Target, a bacterial SpoVG family protein: MDWKVEIKKFYPFMLKMKNAILLGYADVVIDNLIEVRGIKLLKKDNGGVFILPPSVQTKEGTFSEVVKFVNLKLREKVRKTLSEYYKENYGNL

Starting antibody Fv: VH: QVQLVQSGAEVKKPGSSVKVSCKASGYTFTTYGISWVRQAPGQGLEWIGGIVLLLNKLNYNAKFQGRVTITVDKSTTTAYMELSSLRSEDTAVYFCARSPAKLSPALLDVWGQGTTVTVSS VL: DIQMTQSPSSLSASVGDRVTITCKASQSIRPFLAWYQQKPGKAPKFLIYAASYLYSGVPDRFSGSGSGTDFTLTISSLQPEDFATYFCQQALSDSATFGQGTKLEIK

Co-folded model of the target and the binder:
């Protein structure tokens, strides 16, 4: 399965957090069927780039994912799309 | 330690311009953004604009577009804000502040001491 | 343009009280909200970023919550040094807009 992942909007930050750097947030459209808003793009202190899906704060104050990428190939396609976009637009920074 | 030191108080006549400086030290100047924020007497905070230095990108509050110019001198690690066509309602304390989000003008973690600008006839 | 509205505009409280200040955005700002404390004659002090993360050195009696349009700042047990004006700020990537402020006074 070869999904089309389109970046609708990217919000760049490059903000150091406790254990990672928040590179930004993204809104993506998958196969022109679903828009997923607020995917975090992060870089581990050891250099790896990963994504976290959008989440909401529960009444207990913890965060719960509202989207889960159950298909690992789709998750990797989204991660790669965002990572390549970031590198192309901000990678010389 | 990270520090922003601003130029001294200014008294100006209506119709003139003011240029406030903000000298940065204790960090790599070119990797962090600088924003300017003002506060009229007894009033709240008003964002004027900022520069994201990594992108060399200027952003201005539309209220000030056309009257404000933000510049930097990288060799002296100094940011400047110039406001023209001054009016009495421009009387305020003007702050510079640094953004720890290297690609965003918001989230202002270190502030200068403020520069009082008084516009009176 | 994103407008930020704080409530209340002022409140009186006693040392030891639990205090809650709210901030409402005119449109969703996701978690892109910061809180600041300002004492008279001083520059603002950064308290909270991304709605809920405490900035370094901020006492843990301060907490923030919210996402979308509705946000709160809570002080769990008010101390004498907490009497100040508090500002929220939307931090959506290419601009910054402050709320009008909430003045917290001694009762």
């Amino acid at each position: 399965m070869d999904w089309k992942v389109e970046i609708k909007k990217f919000y760049p930050f490059m903000l150091k957090m406790k254990n990672a750097i928040l590179l930004g947030y993204a809104d993506v459209v998958i196969d022109n069927l679903i828009e997923v808003r607020g995917i975090k793009l992060l870089k581990k202190d050891n250099g790896g780039v990963f994504i976290l899906p959008p989440s909401v704060q529960t009444k207990e104050g913890t965060f719960s994912e509202v989207v889960k990428f159950v298909n690992l190939k789709l998750r990797e396609k989204v991660r790669k799309t965002l990572s390549e976009y970031y590198k192309e637009n901000y990678g010389n920074l | 330690q990270v520090q922003l030191v601003q130029s001294g108080a200014e008294v100006k006549k209506p119709g003139s311009s003011v240029k406030v400086s903000c000298k940065a030290s204790g960090y790599t100047f070119t990797t962090y953004g600088i924003s300017w924020v003002r506060q009229a007497p007894g009033q709240g905070l008003e964002w004027i604009g900022g520069i994201v230095l990594l992108l060399n990108k200027l952003n201005y509050n539309a209220k000030f577009q056309g009257r404000v110019t933000i510049t930097v001198d990288k060799s002296t690690t100094t940011a400047y804000m110039e406001l023209s066509s001054l009016r009495s309602e421009d009387t305020a304390v003007y702050f510079c502040a640094r953004s720890p989000a290297k690609l965003s003008p918001a989230l202002l973690d270190v502030w200068g001491q403020g520069t009082t600008v008084t516009v009176s006839s | 343009d994103i407008q930020m509205t704080q409530s209340p505009s002022s409140l009186s409280a006693s040392v030891g009280d639990r205090v809650t200040i709210t901030c409402k955005a005119s449109q969703s700002i996701r978690p892109f909200l910061a809180w600041y404390q300002q004492k008279p004659g001083k520059a603002p002090k950064f308290l909270i970023y991304a709605a809920s993360y405490l900035y370094s050195g901020v006492p843990d009696r301060f907490s923030g919550s919210g996402s979308g349009t509705d946000f709160t700042l809570t002080i769990s047990s008010l101390q004498p040094e907490d009497f100040a004006t508090y500002f929220c700020q939307q931090a959506l990537s290419d601009s910054a807009t402050f709320g009008q402020g909430t003045k917290l006074e001694i009762k």

The site centred on target residues Y11 to M17, a largely hydrophobic stretch of strand and loop. The heavy chain (HC) laid CDR-H3 along F13, M14 and L15 and reached the helix bearing Y86 and Y90. The light chain (LC) also covered the strand residues Y25, D27 and R37.

Antibody residues always carry HC or LC below, and unprefixed residues are the target's. Numbering is sequential along each chain. All structures were predicted, and every binding outcome was computed from them rather than measured.

## Mutant 1: HC G33A and HC L107I

HC G33 in CDR-H1 had no steady contact, and HC L107 in CDR-H3 only grazed L15. With HC G33A and HC L107I adopted, the target was predicted to be held more tightly, and this became the working design.

HC I107 rested against F13, LC F32 gained Y11, and HC A33 stayed out of contact. The branched isoleucine may have fitted the aromatic ring better, though neither mutation was tested alone.

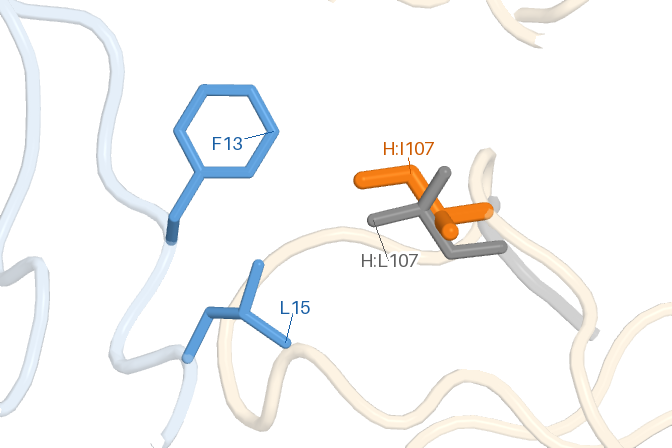
HC L107I beside F13 and L15, with the old side chain gray, the new one orange and target residues blue. These views use one predicted model apiece and draw its polar contacts as dashes; the text goes by what most predictions agree on, which may be fewer bonds.

## Mutant 2: LC Y49L and LC A91F

Framework residue LC Y49 lay against L15, while LC A91 in CDR-L3 brushed F13. Binding was computed for LC Y49L with LC A91F, which neither helped nor hurt, so neither was kept.

LC L49 touched L15 and M17, and LC F91 met F13, but HC S104 lost F13. The gains and the loss may have cancelled.

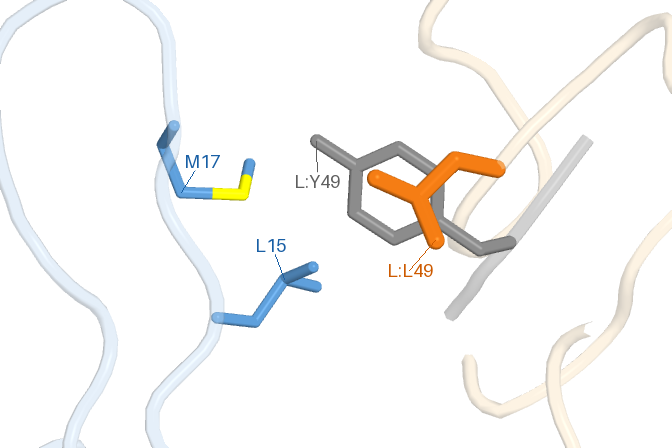
LC Y49L with L15 and M17.

## Mutant 3: HC L103S and LC F32Y

HC L103 in CDR-H3 nestled among P12, F13, M14, Y86 and Y90, its backbone hydrogen-bonded to F13. LC F32 in CDR-L1 touched Y11, F13 and Y25. Following HC L103S and LC F32Y, predicted binding was greatly reduced, and both were dropped.

The complex could not be modelled reliably. A small polar serine would plausibly leave the hydrophobic pocket unfilled, but the added tyrosine hydroxyl may also have mattered.

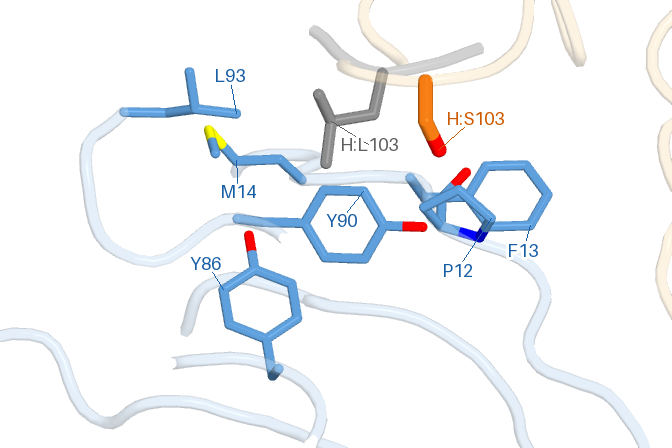
HC L103S, laid onto the working design's pose, among P12, F13, M14, Y86, Y90 and L93.

## Mutant 4: HC L54W and LC F32W

HC L54 in CDR-H2 touched M14 and L93, and LC F32 lay against Y11, F13 and Y25. In the mutant carrying HC L54W and LC F32W, the modelled hold on the target was far weaker. The working design stood.

The antibody shifted. HC W54 touched Y90 and L93 and hydrogen-bonded to the N89 backbone, while LC W32 ceded F13 to other LC residues. HC L55, HC P100 and HC A101 lost Y90, L15 and F13 respectively, suggesting that the bulky rings displaced the HC loops.

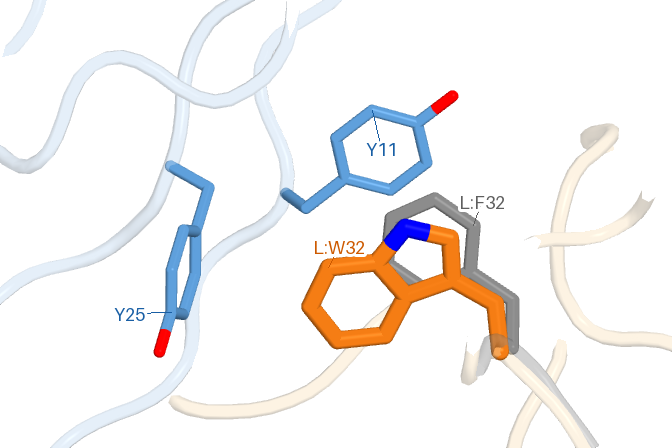
LC F32W near Y11 and Y25, with the old binder laid onto the new pose.

## Mutant 5: HC K102E and HC I107E

HC K102 made backbone hydrogen bonds with F13 and M14 and leaned on M14, while HC I107 touched F13. With HC K102E and HC I107E, predicted binding suffered badly, and the pair was discarded.

No dependable pose emerged. Placing carboxylates against this nonpolar stretch would probably strip them of water without offering a charged partner.

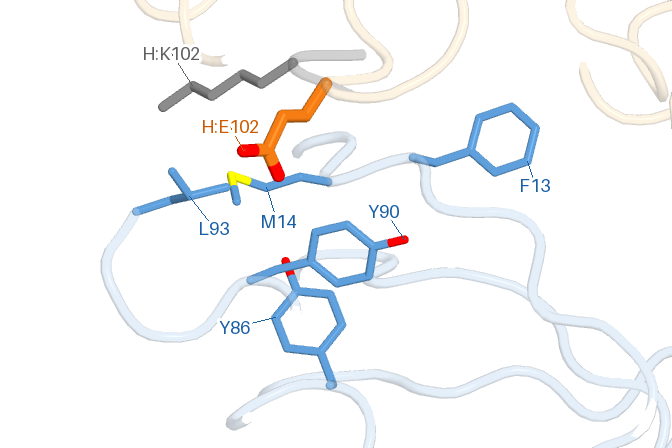
HC K102E, laid onto the working design's pose, with F13, M14, Y86, Y90 and L93.

## Mutant 6: HC A101V and LC F32V

HC A101 sat against F13 and L15, and LC F32 against Y11, F13 and Y25. Modelled here were HC A101V and LC F32V, which appeared to impair binding severely. Neither was kept.

HC V101 retained its partners, but LC V32 lost Y11 and HC L54 lost M14, despite gains elsewhere at P12, Q57 and L93. Valine may have been too bulky at the first position or too short at the second.

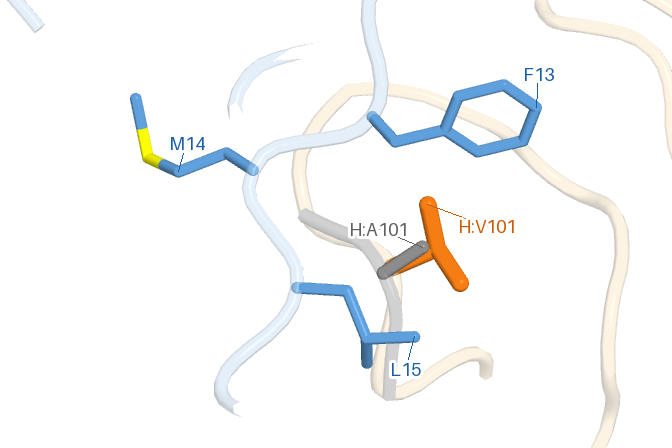
HC A101V beside F13, M14 and L15.

## Mutant 7: LC P31G and LC F32M

LC P31 skimmed Y25, next to LC F32 on Y11, F13 and Y25. Adopting LC P31G and LC F32M was expected to tighten the hold on the target, and both joined the working design.

LC G31 made no steady contact, while LC M32 kept F13 and Y25 and exchanged Y11 for L22. LC R30 gained Y25, LC Y49 gained M17 and LC G66 hydrogen-bonded to Q57, although HC L54 lost M14. A flexible methionine on a less constrained loop may have let the LC settle closer.

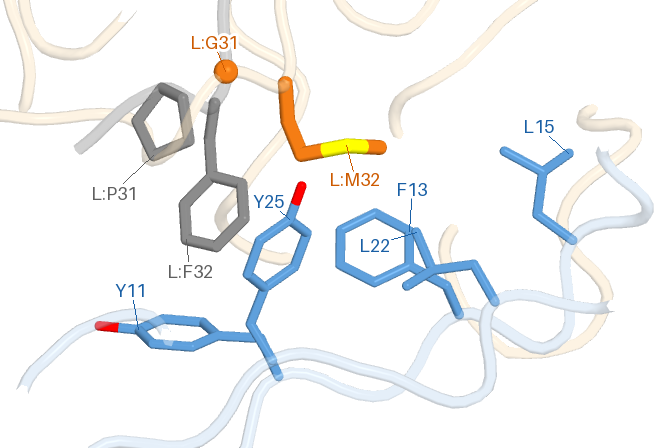
LC F32M and LC P31G with Y11, F13, L15, L22 and Y25.

## Mutant 8: HC S104A and LC Y53A

HC S104 touched F13, and LC Y53 in CDR-L2 touched M17. Binding was evaluated for HC S104A with LC Y53A, which hurt it greatly in the prediction. Both were set aside.

HC A104 only brushed P12, LC A53 had no lasting contact, and LC M32 lost L22. Trimming both side chains removed packing, but their shares of the loss could not be separated.

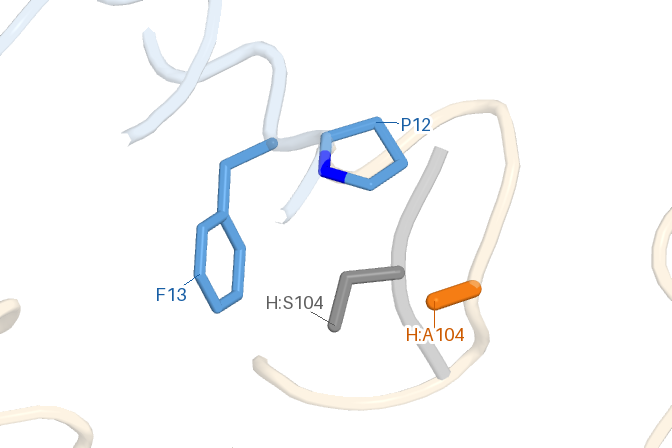
HC S104A near P12 and F13.

## Mutant 9: HC L54K and HC L103F

HC L54 touched L93, and HC L103 filled the pocket formed by P12, F13, M14, Y86 and Y90. After HC L54K and HC L103F, computed binding fell sharply, and the working design was retained.

HC K54 still reached L93, while HC F103 traded Y86 for L93. These modest changes did not explain the drop, though a charge beside the nonpolar L93 may have been costly.

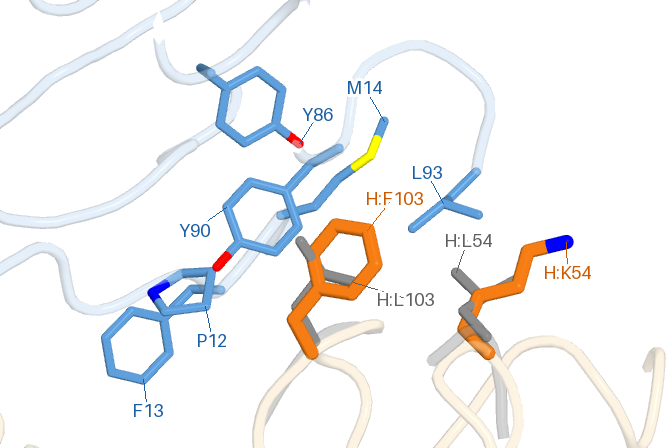
HC L103F and HC L54K with P12, F13, M14, Y86, Y90 and L93.

## Mutant 10: HC P100L and LC R30Y

HC P100 touched L15, while LC R30 lay on Y25 and G38 and formed a salt bridge with D27. In the mutant with HC P100L and LC R30Y, the predicted hold was stronger, and both were carried forward.

HC L100 stayed on L15. LC Y30 spread across Y11, Y25, R37 and G38 and hydrogen-bonded to D27. Tyrosine plausibly suited this mixed aromatic and polar patch while removing a positive charge near R37, though the leucine may have contributed too.

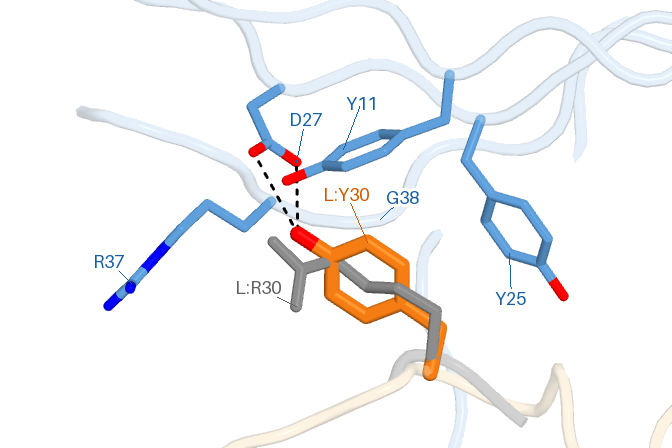
LC R30Y among Y11, Y25, D27, R37 and G38.

## Mutant 11: HC L100I and HC I107V

HC L100 touched L15, and HC I107 now touched both F13 and L15. As for HC L100I with HC I107V, predicted binding was essentially unaffected, and the working design stayed.

HC I100 merely grazed M14 and L15, and HC V107 lost steady contact. This packing seemed dispensable in this background.

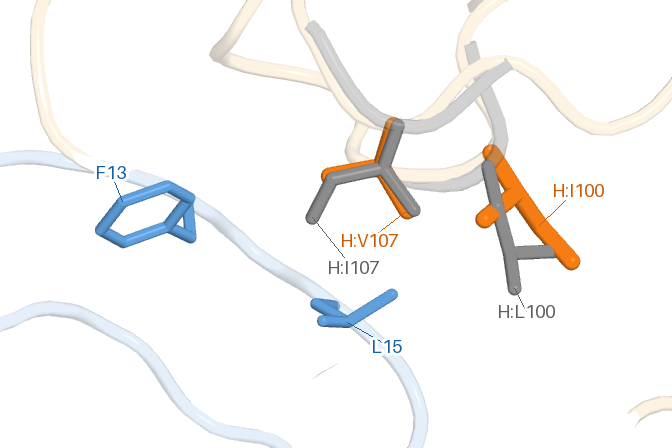
HC L100I and HC I107V beside F13 and L15.

## Mutant 12: HC L100V and LC L92Y

HC L100 rested on L15, and LC L92 in CDR-L3 on Y11 and F13. The model next carried HC L100V and LC L92Y, which appeared to impair binding and were not kept.

HC V100 only skimmed M14 and L15. LC Y92 swapped F13 for Y25, and LC Y30 lost Y11 and its hydrogen bond to D27. The tyrosines may have competed for the same surface.

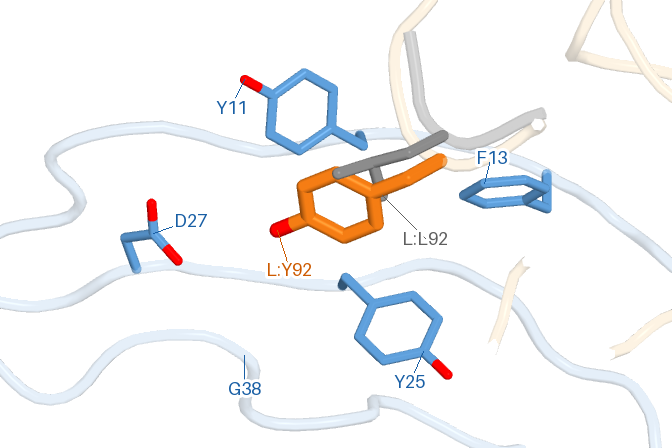
LC L92Y with Y11, F13, Y25, D27 and G38.

## Mutant 13: HC L103F and HC I107L

HC L103 occupied its pocket, now including L93, and HC I107 touched F13 and L15. With HC L103F and HC I107L in place, the target was predicted to be held about equally tightly. Neither was adopted.

HC F103 lost Y86 but kept its backbone bond to F13, and HC L107 touched only L15. The pocket apparently tolerated phenylalanine, casting suspicion on HC L54K in mutant 9.

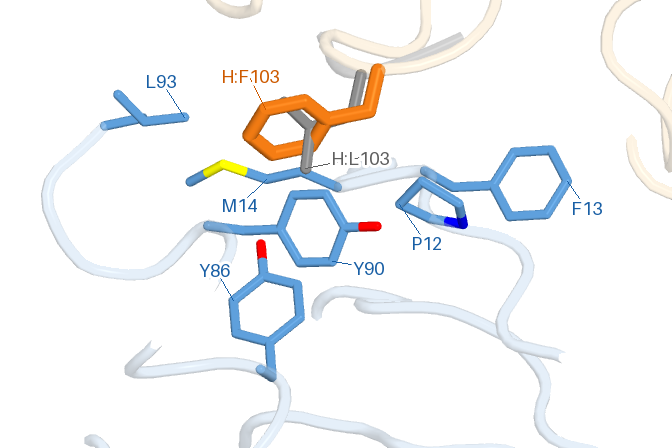
HC L103F among P12, F13, M14, Y86, Y90 and L93.

## Mutant 14: HC L54I and LC A91Y

HC L54 lay against L93, and LC A91 lightly met F13. Binding was computed for HC L54I with LC A91Y, which hurt it severely, so both were rejected.

HC I54 kept L93. LC Y91 engaged F13, but LC M32 lost L22 and LC L92 lost F13. Since phenylalanine was tolerated here in mutant 2, any crowding may have depended on the hydroxyl or on the since-altered CDR-L1.

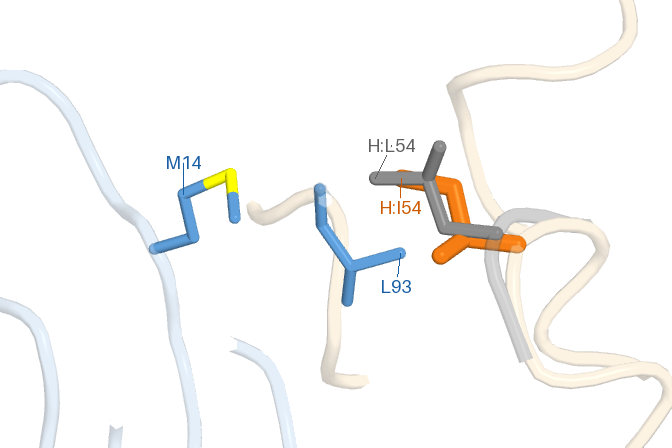
HC L54I near M14 and L93.

## Mutant 15: HC L54I and LC Y53A

HC L54 touched L93, and LC Y53 touched M17. In the mutant combining HC L54I and LC Y53A, the modelled hold was about unchanged, and the working design remained.

HC I54 kept L93, while LC A53 scarcely reached M17. This tolerance pointed toward LC A91Y in mutant 14 and HC S104A in mutant 8 as the likelier causes of those losses.

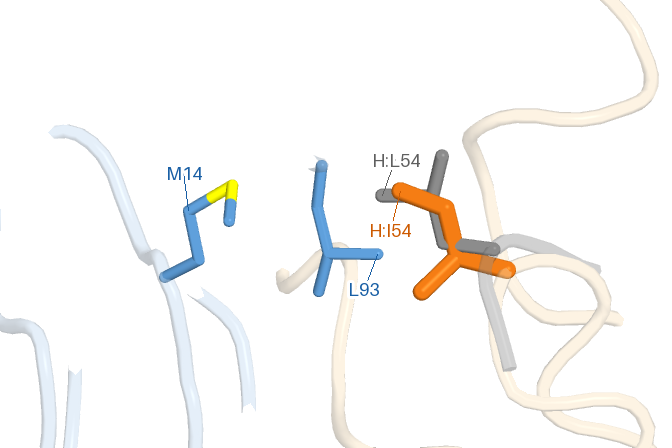
HC L54I with M14 and L93.

## Mutant 16: HC L103N and HC I107W

HC L103 bridged P12, F13 and M14 to Y86, Y90 and L93, while HC I107 touched F13 and L15. Following HC L103N and HC I107W, predicted binding was much reduced, and the pair was dropped.

HC W107 kept the same partners. HC N103 hydrogen-bonded to Y86 and the backbones of F13, M14 and L23, but no longer packed against Y86, Y90 or L93. HC K102 lost its backbone bonds, and HC S104 lost F13. The new polar bonds probably could not replace the lost packing and backbone pairing.

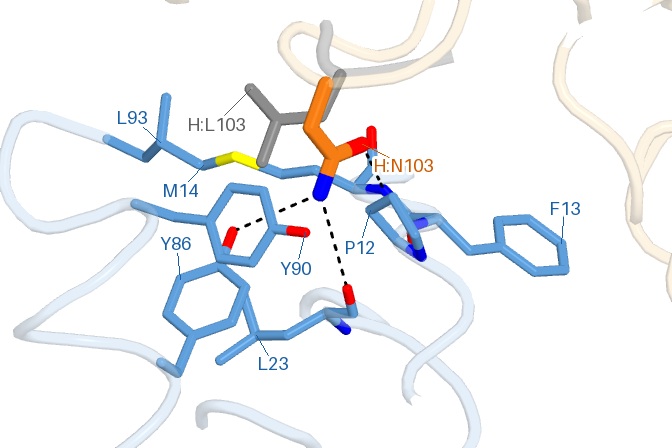
HC L103N among P12, F13, M14, L23, Y86, Y90 and L93.

## Mutant 17: LC G31R and LC Y49R

LC G31 grazed Y25, and LC Y49 lay on L15. With LC G31R and LC Y49R, computed binding suffered heavily, and neither was kept.

The antibody could not be placed with confidence. Long, charged arginines may have been poorly accommodated beside Y25 and L15, with the positive K16 and K18 nearby.

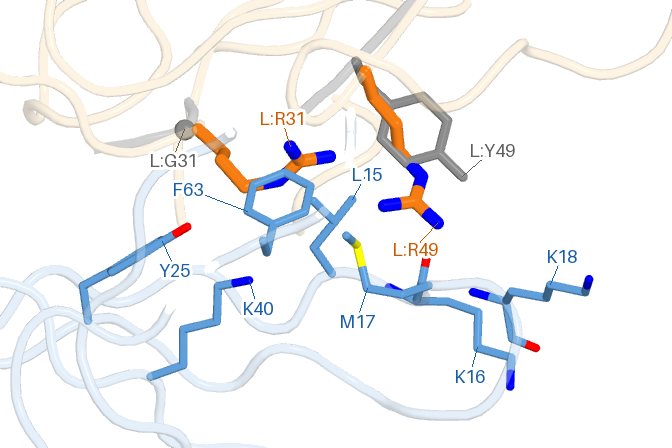
LC Y49R and LC G31R, laid onto the working design's pose, with L15, K16, M17, K18, Y25, K40 and F63.

## Mutant 18: HC L55Y and LC Y53M

HC L55 in CDR-H2 touched Y90, and LC Y53 touched M17. Modelled in this case were HC L55Y and LC Y53M, which appeared to leave binding about the same and were not adopted.

HC Y55 kept Y90, LC M53 reached M17 and K18, and LC Y49 hydrogen-bonded to the K16 backbone. These extra contacts may have been too exposed to add much.

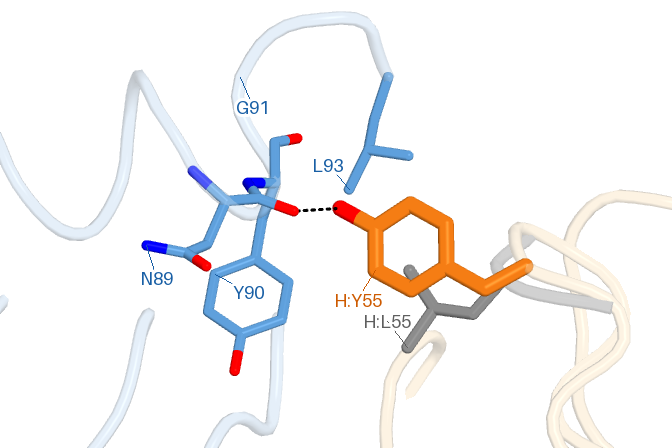
HC L55Y beside N89, Y90, G91 and L93.

## The final design

The best design was mutant 10, predicted to bind far better than the start, with a confidently modelled interface. It carried HC G33A, HC P100L, HC L107I, LC R30Y, LC P31G and LC F32M.

Final sequence: VH: QVQLVQSGAEVKKPGSSVKVSCKASGYTFTTYAISWVRQAPGQGLEWIGGIVLLLNKLNYNAKFQGRVTITVDKSTTTAYMELSSLRSEDTAVYFCARSLAKLSPAILDVWGQGTTVTVSS VL: DIQMTQSPSSLSASVGDRVTITCKASQSIYGMLAWYQQKPGKAPKFLIYAASYLYSGVPDRFSGSGSGTDFTLTISSLQPEDFATYFCQQALSDSATFGQGTKLEIK

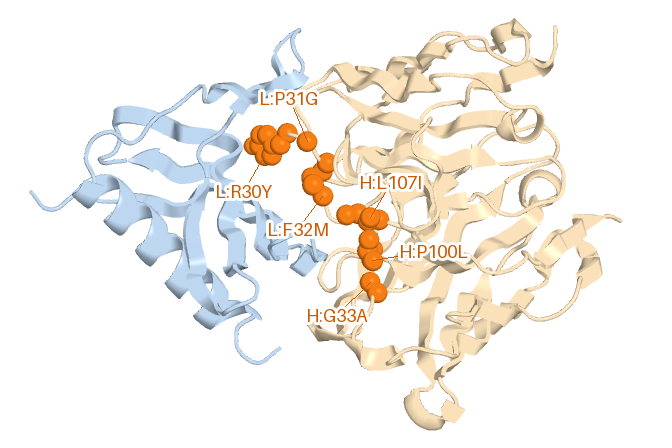
The final complex, with the target pale blue, the binder pale orange and side chains that differ from the start as orange spheres.

## What this target wants from a binder

The predictions favored a CDR-H3 whose backbone paired with F13 and M14 through HC K102 and HC L103. HC 103 called for a sizeable hydrophobic side chain, leucine or phenylalanine, reaching toward Y90. Around it, the best design kept HC A101 and HC S104 small and placed aliphatic residues at HC 100 and HC 107, near L15 and F13.

On the LC, the predictions favored tyrosine at LC 30 for the patch around Y25 and D27, glycine and methionine at LC 31 and LC 32 to reach L22, and leucine at LC 92 against Y11 and F13. HC 55 and LC 53 appeared more permissive.

Because mutations came in pairs, individual blame remained an inference. Still, the predictions argued against polar residues at HC 103, new charges facing the hydrophobic surface, tryptophans at HC 54 and LC 32, and tyrosine at LC 91 or LC 92.